An arginine that projects from a helix, close to a valine and an alanine, is the most distinctive residue of this site on an AMP-binding enzyme from Nocardia. The binder is a 125-residue nanobody. Every structure and every effect on binding described here is a computer prediction, not a measurement.

Target sequence: MAWTKSGELEYLGRTDFQVKLRGLRIELGEIEAALSAQPGVAQSVVVVRSDLHAGDQLVGYVVAGSDASVDVAAVRAGLSAVLPGYMVPAAIVV

Starting nanobody: QVQLVESGGGSVQAGGSLRLSCAASGSTLSTYTFGWFRQAPGKEREGVAALFAGDGRTYYANSVKGRFTVSLDNAKNTVYLQMNSLKPEDTALYYCAAFRGYAGTVGFPSIYEYWGQGTQVTVSA

Structure prediction before any mutation:
């Protein structure tokens, strides 16, 4: 449903899925894929948001699947196991 | 739904201590992050401390590290903020807040869904 040729082209060819955070290039899609692979997560999006004290930070938003629950502690642990520390979001919102 | 009620505010002289309480009502708290925020007159609301109830990890603003301790009593569903070595610049209205999720920092008031009404802390020079 939602897939179009323009959508596919935008997803694959755009560099705005990459962000520069403290001098590092970060692929947001890689983080989103890791979040979506976690049990109970149907959808995810990762954005950069300004922290009042720490500057720009990664925030992940996850949507639980129908009748599923999301164990946030398990999600955080799962991300830490597969992503380098600088790619782990500072916050995960369900 | 989560409801949050703060208590324990008051007036104290510099160097003193206060303990704030945040009574949380609702179902399972283990998926929630609790945050303490404060707002002084004429200033923006700032994060002070956060606790993820799932594993008990805590985070603090640099301005309060070593002086403030956030903790959770699971039996009472109450989050505490122990404030030691208080300074006049700690004077503010203190809020307890919560959201479903994890935060490893204190600076994101906009992700918090539930807020208490606040308790005033005043520290005299």
């Amino acid at each position: 449903m939602a897939w179009t040729k323009s959508g596919e082209l935008e997803y694959l060819g755009r560099t705005d899925f990459q962000v520069k955070l403290r001098g590092l290039r970060i692929e947001l899609g890689e983080i989103e894929a890791a979040l979506s692979a976690q049990p109970g997560v149907a959808q995810s999006v990762v954005v950069v948001r300004s922290d009042l004290h720490a500057g720009d930070q990664l925030v992940g938003y996850v949507v639980a699947g129908s009748d599923a629950s999301v164990d946030v502690a398990a999600v955080r642990a799962g991300l830490s196991a597969v992503l380098p520390g600088y790619m782990v979001p500072a916050a995960i919102v369900v | 739904q989560v409801q949050l009620v703060e208590s324990g505010g008051g007036s104290v002289q510099a160097g003193g201590s206060l303990r704030l309480s945040c009574a949380a009502s609702g179902s399972t708290l283990s998926t929630y992050t609790f945050g303490w925020f404060r707002q002084a007159p004429g200033k923006e609301r700032e994060g002070v401390a956060a606790l993820f109830a799932g594993d008990g990890r805590t985070y603090y603003a640099n301005s309060v590290k070593g002086r403030f301790t956030v903790s959770l009593d699971n039996a009472k569903n109450t989050v505490y903020l122990q404030m030691n070595s208080l300074k006049p610049e700690d004077t503010a209205l203190y809020y307890c807040a919560a959201f479903r999720g994890y935060a490893g920092t204190v600076g994101f008031p906009s992700i918090y869904e539930y807020w208490g009404q606040g308790t005033q802390v005043t520290v005299s020079a």

Residues are numbered sequentially along each chain, not by an antibody scheme. At the start, the binder's CDR3 loop runs along target residues Ala90 to Val94 and reaches Arg49 and Asp51, while CDR2 faces the helix bearing Val72, Ala73 and Arg76. Each trial mutates the parent sequence, meaning the best design so far.

## Trial 1: R57W+G107R

Binder Arg57, in CDR2, lies near the like charge of target Arg76, and the backbone of Gly107, in CDR3, hydrogen-bonds to target Asp51. The variant comes out far behind in the prediction and cannot be placed reliably. Any relief of charge repulsion may be outweighed by the bulk added at either position.

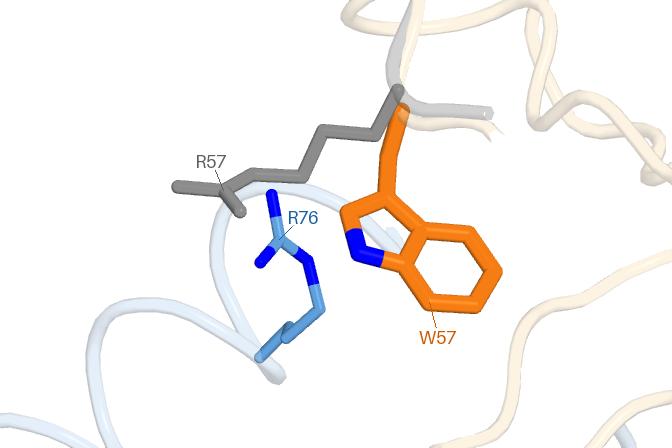
R57W beside target Arg76, with the variant laid onto the parent's pose; the old side chain is gray, the new one orange and target residues blue. The close-ups each come from a single predicted structure, whose polar contacts are dashed; only those that persist from model to model count as bonds in the text.

## Trial 2: G104T+S110E

In CDR3, Gly104 forms a backbone hydrogen bond with target Ala90, and Ser110 hydrogen-bonds to target Arg49. The pair is predicted to improve binding and becomes the parent sequence.

Thr104 keeps the backbone pairing and adds a hydrogen bond to the Ala90 backbone, while Glu110 rests against Arg49 in a salt bridge. Binder Tyr102 also gains contact with target Val72 and Ile92 and a hydrogen bond to the Pro89 backbone. Both mutations suit their polar partners, so either or both could be responsible.

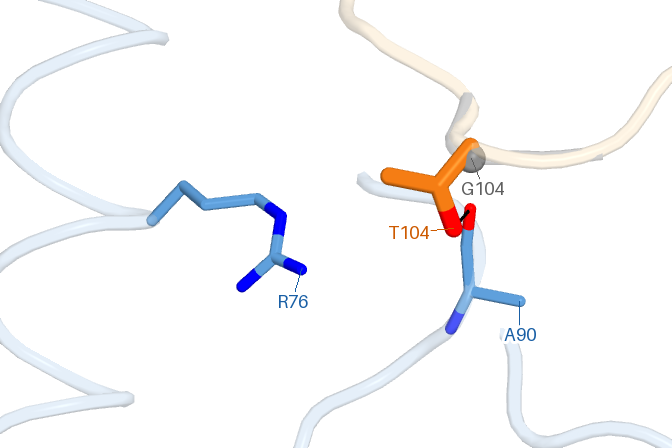
G104T with target Arg76 and Ala90.

## Trial 3: G107K+I111L

Binder Gly107 now only brushes target Ser50, Asp51 and Leu52, and Ile111, in CDR3, sits against target Val93. This design ranks far worse, with no dependable binding mode. Lysine may crowd the loop, or leucine's different branching may fit Val93 poorly.

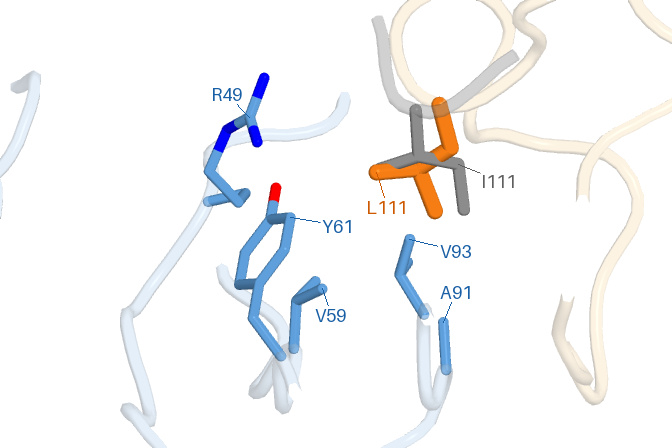
I111L among target Arg49, Val59, Tyr61, Ala91 and Val93.

## Trial 4: A103E+G107H

CDR3 residue Ala103 rests on target Ala91, and Gly107 skims the target's Ser50 to Leu52 stretch. The mutations are predicted to impair binding. Glu103 still meets Ala91, and His107 just grazes Asp51. A charge against a nonpolar residue may be costly, as may the loss of glycine's flexibility.

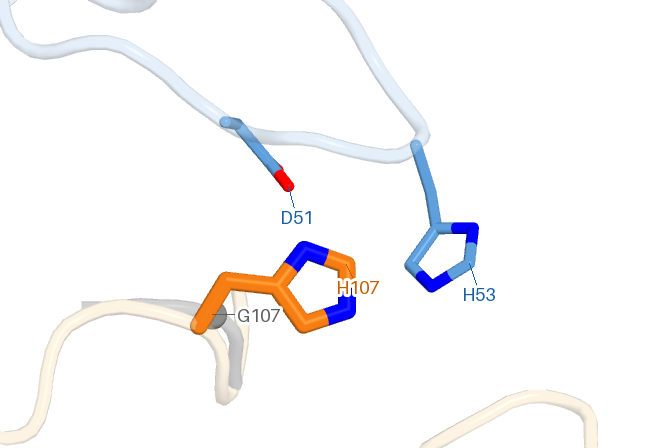
G107H near target Asp51 and His53.

## Trial 5: F108L

Phe108, in CDR3, spreads across target Arg49, Asp51, Gln57, Val59, Ala90 and Ala91. Leucine comes out ahead in the prediction and is carried forward.

Leu108 lies against Asp51, and binder Ile111 now reaches target Val59. The hydrogen bond from binder Tyr102 to Pro89 is lost, as is Glu110's close packing with Arg49. A smaller side chain may let the loop settle more comfortably, although the contacts alone do not explain the gain.

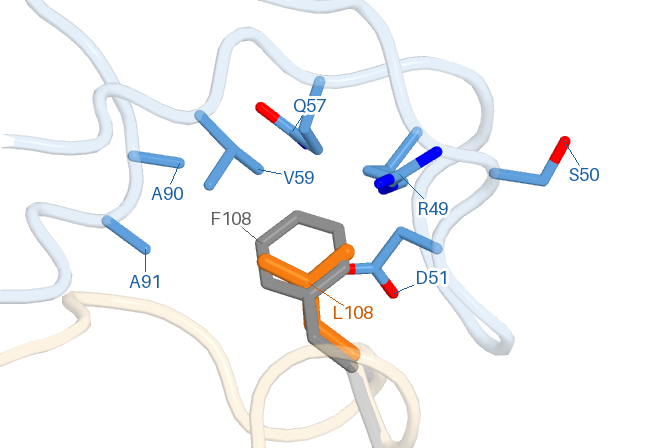
F108L with target Arg49, Ser50, Asp51, Gln57, Val59, Ala90 and Ala91.

## Trial 6: R100F+I111Y

Arg100, in CDR3, lies against target Val94 and pairs with its backbone, while Ile111 touches target Val59 and Val93. Predicted binding is greatly impaired, and the model finds no convincing placement. Tyrosine may be too large and polar for the space by the valines, but a cost from Phe100 cannot be excluded.

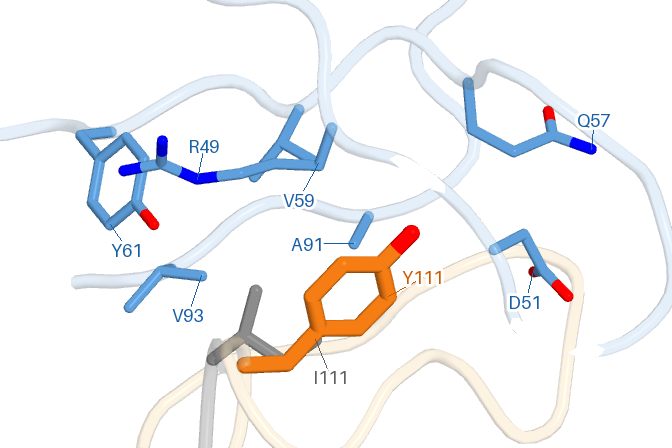
I111Y laid onto the parent's pose, with target Val59, Tyr61, Val93 and their neighbors.

## Trial 7: G107I+P109F

In the present parent, Gly107 makes a backbone hydrogen bond with target Leu52, and its CDR3 neighbor Pro109 leans on the same leucine. The variant ranks far worse.

Ile107 only grazes target Asp51, and Phe109 finds no lasting partner. Hydrogen bonds from binder Gly47 to target His53 and from binder Thr105 to Asp51 disappear, along with Ile111's contact with Val59. Glycine and proline probably shape the loop in a way that these bulky replacements cannot.

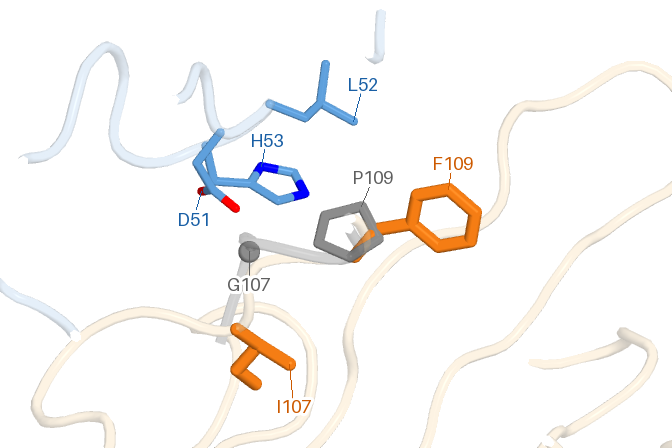
G107I+P109F beside target Asp51, Leu52 and His53.

## Trial 8: V106I+L108Y

Within CDR3, Val106 lightly touches target His53 and Leu108 sits against target Asp51. The prediction puts this pair far behind. Ile106 has no stable contact, Tyr108 meets target Ser50, and binder Gly107 and Pro109 both lose their hold on Leu52. The added bulk seems to displace the loop, which fits the earlier preference for leucine over phenylalanine, though Ile106 may contribute.

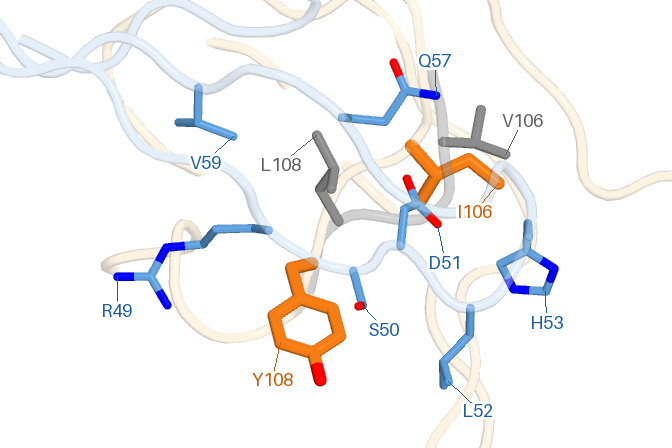
V106I+L108Y with target Arg49 to His53, Gln57 and Val59.

## Trial 9: Y102M

Tyr102, in CDR3, contacts target Val72 and Arg76, hydrogen-bonds to that arginine and pairs with the backbone of target Ile92. Methionine ranks better and joins the parent sequence.

Met102 retains the backbone pairing and covers Val72, Ala73 and Arg76. Its flexible, nonpolar chain probably follows the helix surface more closely than a rigid ring does, enough to offset the lost hydrogen bond to Arg76.

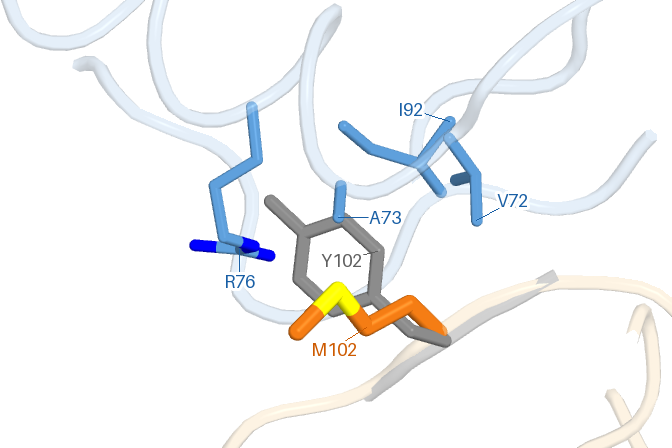
Y102M with target Val72, Ala73, Arg76 and Ile92.

## Trial 10: G101N

Gly101, in CDR3, makes glancing contact with target Val72, Ile92, Val93 and Val94. This single mutation is predicted to impair binding severely, leaving the complex without a trustworthy arrangement. The glycine lies between residues that pair with the target backbone, so there is probably little room for a side chain, especially a polar one in such nonpolar surroundings.

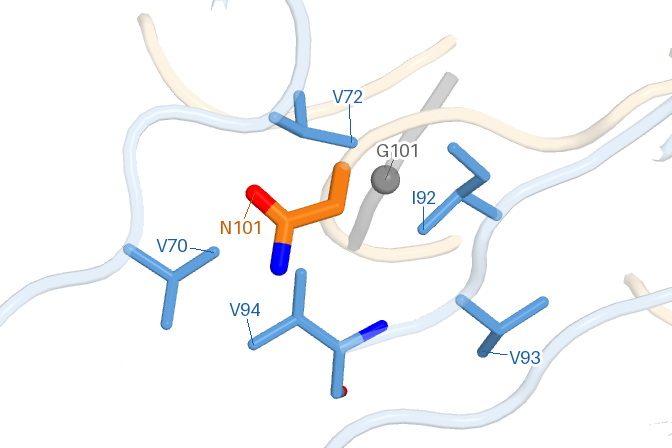
G101N laid onto the parent's pose, with target Val70, Val72, Ile92, Val93 and Val94.

## Trial 11: R57E+I111R

Binder Arg57 is now in faint contact with target Ala73, and Ile111 sits on target Val59 and Val93. The design falls far behind in the prediction, and its position on the target is uncertain. Forcing a charged arginine against the valines is a plausible cause, and it could mask any benefit of an acidic residue near target Arg76.

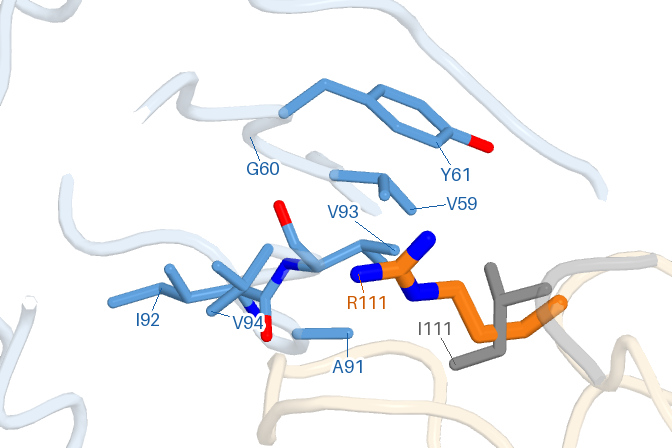
I111R laid onto the parent's pose, with target Val59 to Tyr61 and Ala91 to Val94.

## Trial 12: T104P

Binder Thr104 touches target Arg76 and hydrogen-bonds to the backbone of Ala90. Proline ranks far worse. The nanobody adopts a different pose, with Pro104 against target Phe17 and Val45. Proline lacks both the backbone NH that glycine and threonine offer and threonine's hydroxyl, so it probably cannot sustain the pairing with Ala90.

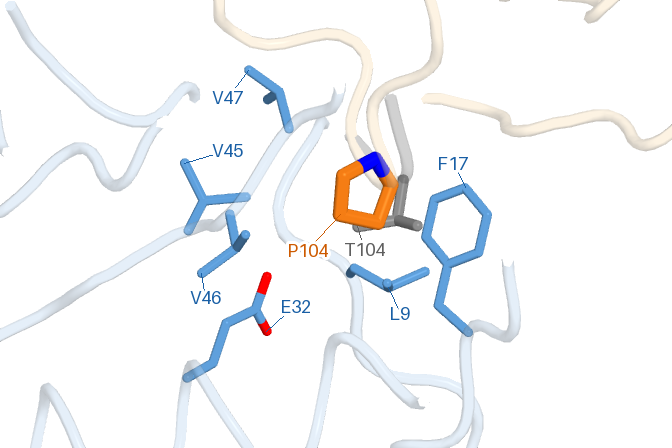
T104P with target Phe17, Val45 and nearby residues, the old binder laid onto the new pose.

## Trial 13: F52V

Binder Phe52, in CDR2, rests against target Val72. With valine, predicted binding is essentially unchanged, and the parent sequence stays. Val52 has no persistent target contact, which suggests that the ring adds little, perhaps because binder Met102 also covers Val72.

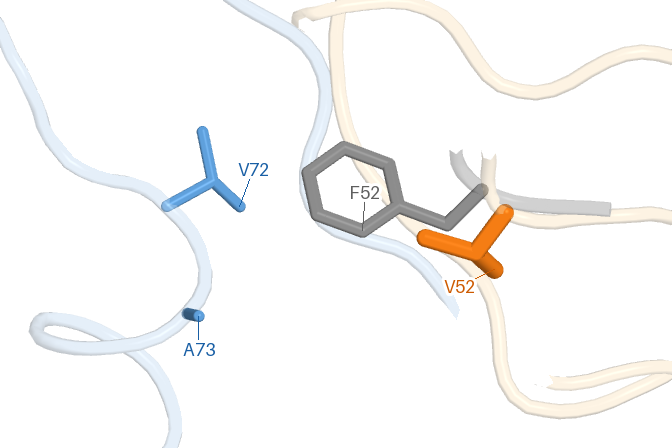
F52V near target Val72 and Ala73.

## Trial 14: F99G+M102R

Phe99, in CDR3, contacts target Val93, while Met102 lies along the target helix and pairs with the Ile92 backbone. Together the mutations come out far behind in the prediction, with no reliable pose. Glycine removes a hydrophobic contact, and arginine brings a positive charge toward target Arg76. Either could account for the loss.

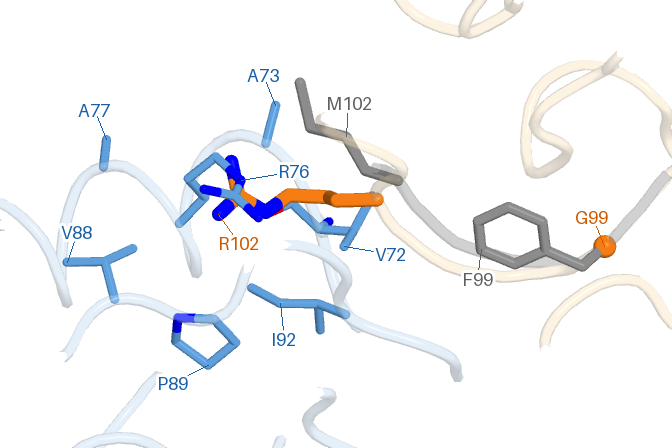
F99G+M102R laid onto the parent's pose, with target Val72, Ala73, Arg76, Ile92 and nearby residues.

## Trial 15: D55T+I111P

Asp55, in CDR2, began in a salt bridge with target Arg76 but now only skims Ala73; Ile111 touches target Val59 and Val93. A large impairment of binding is predicted, and the variant cannot be positioned with confidence. Proline probably shortens the hydrophobic reach and constrains the backbone, although the effect of Thr55 is not separated from it.

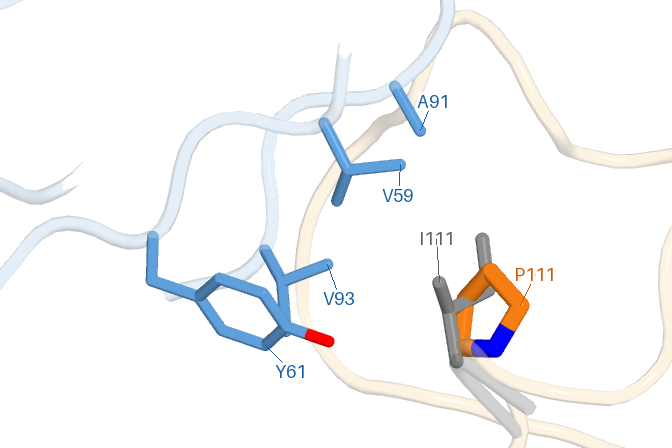
I111P laid onto the parent's pose, with target Val59, Tyr61, Ala91 and Val93.

## Trial 16: R100M

Binder Arg100 lies against target Val94 and forms a backbone hydrogen bond with it. Methionine ranks about level, so the parent sequence is retained. Met100 preserves both interactions, suggesting that the backbone and an aliphatic stem matter more here than the charge.

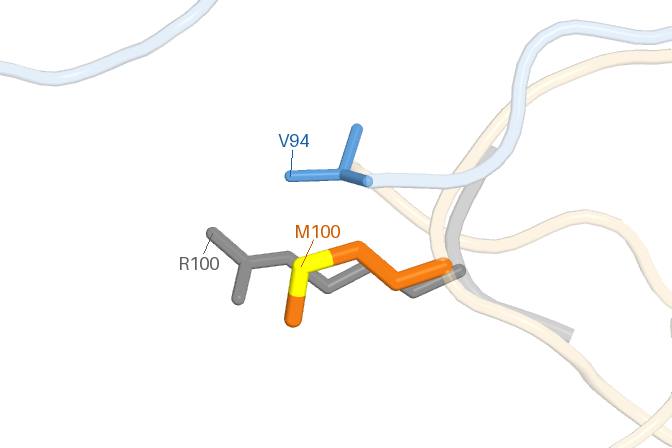
R100M beside target Val94.

## What the target wants

The best design carries Y102M+G104T+F108L+S110E. It ranks far better than the starting nanobody, and its interface is modelled with confidence.

Final nanobody: QVQLVESGGGSVQAGGSLRLSCAASGSTLSTYTFGWFRQAPGKEREGVAALFAGDGRTYYANSVKGRFTVSLDNAKNTVYLQMNSLKPEDTALYYCAAFRGMATTVGLPEIYEYWGQGTQVTVSA

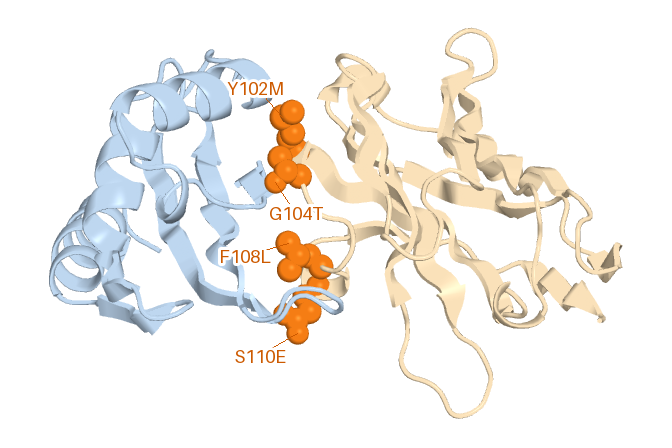
The final complex, with the target pale blue, the binder pale orange and side chains that differ from the start as orange spheres.

The predictions favor a CDR3 whose backbone pairs with target Val94, Ile92 and Ala90 through binder positions 100, 102 and 104. Position 100 accepts arginine or methionine. Position 102 does best with methionine against the target helix, and 104 works with threonine, introduced together with the glutamate at 110 that pairs with target Arg49. Asparagine at 101 and proline at 104 are each strongly disfavored on their own.

Around target Asp51, Leu52 and His53, the models favor a compact loop with Thr105, Gly107, Pro109 and leucine rather than an aromatic at 108. Binder framework residues Phe37, Glu46 and Gly47 also meet target Leu52 and His53. Target Val93 is covered by binder Phe99 and Ile111, the latter also reaching Val59, whereas the CDR2 ring at 52 appears dispensable.

Every variant that replaces Gly107 or Ile111 ranks worse, though always with another mutation present. The predictions therefore favor keeping both, avoiding extra bulk from 106 to 109, and keeping charged side chains away from the target's nonpolar strand residues.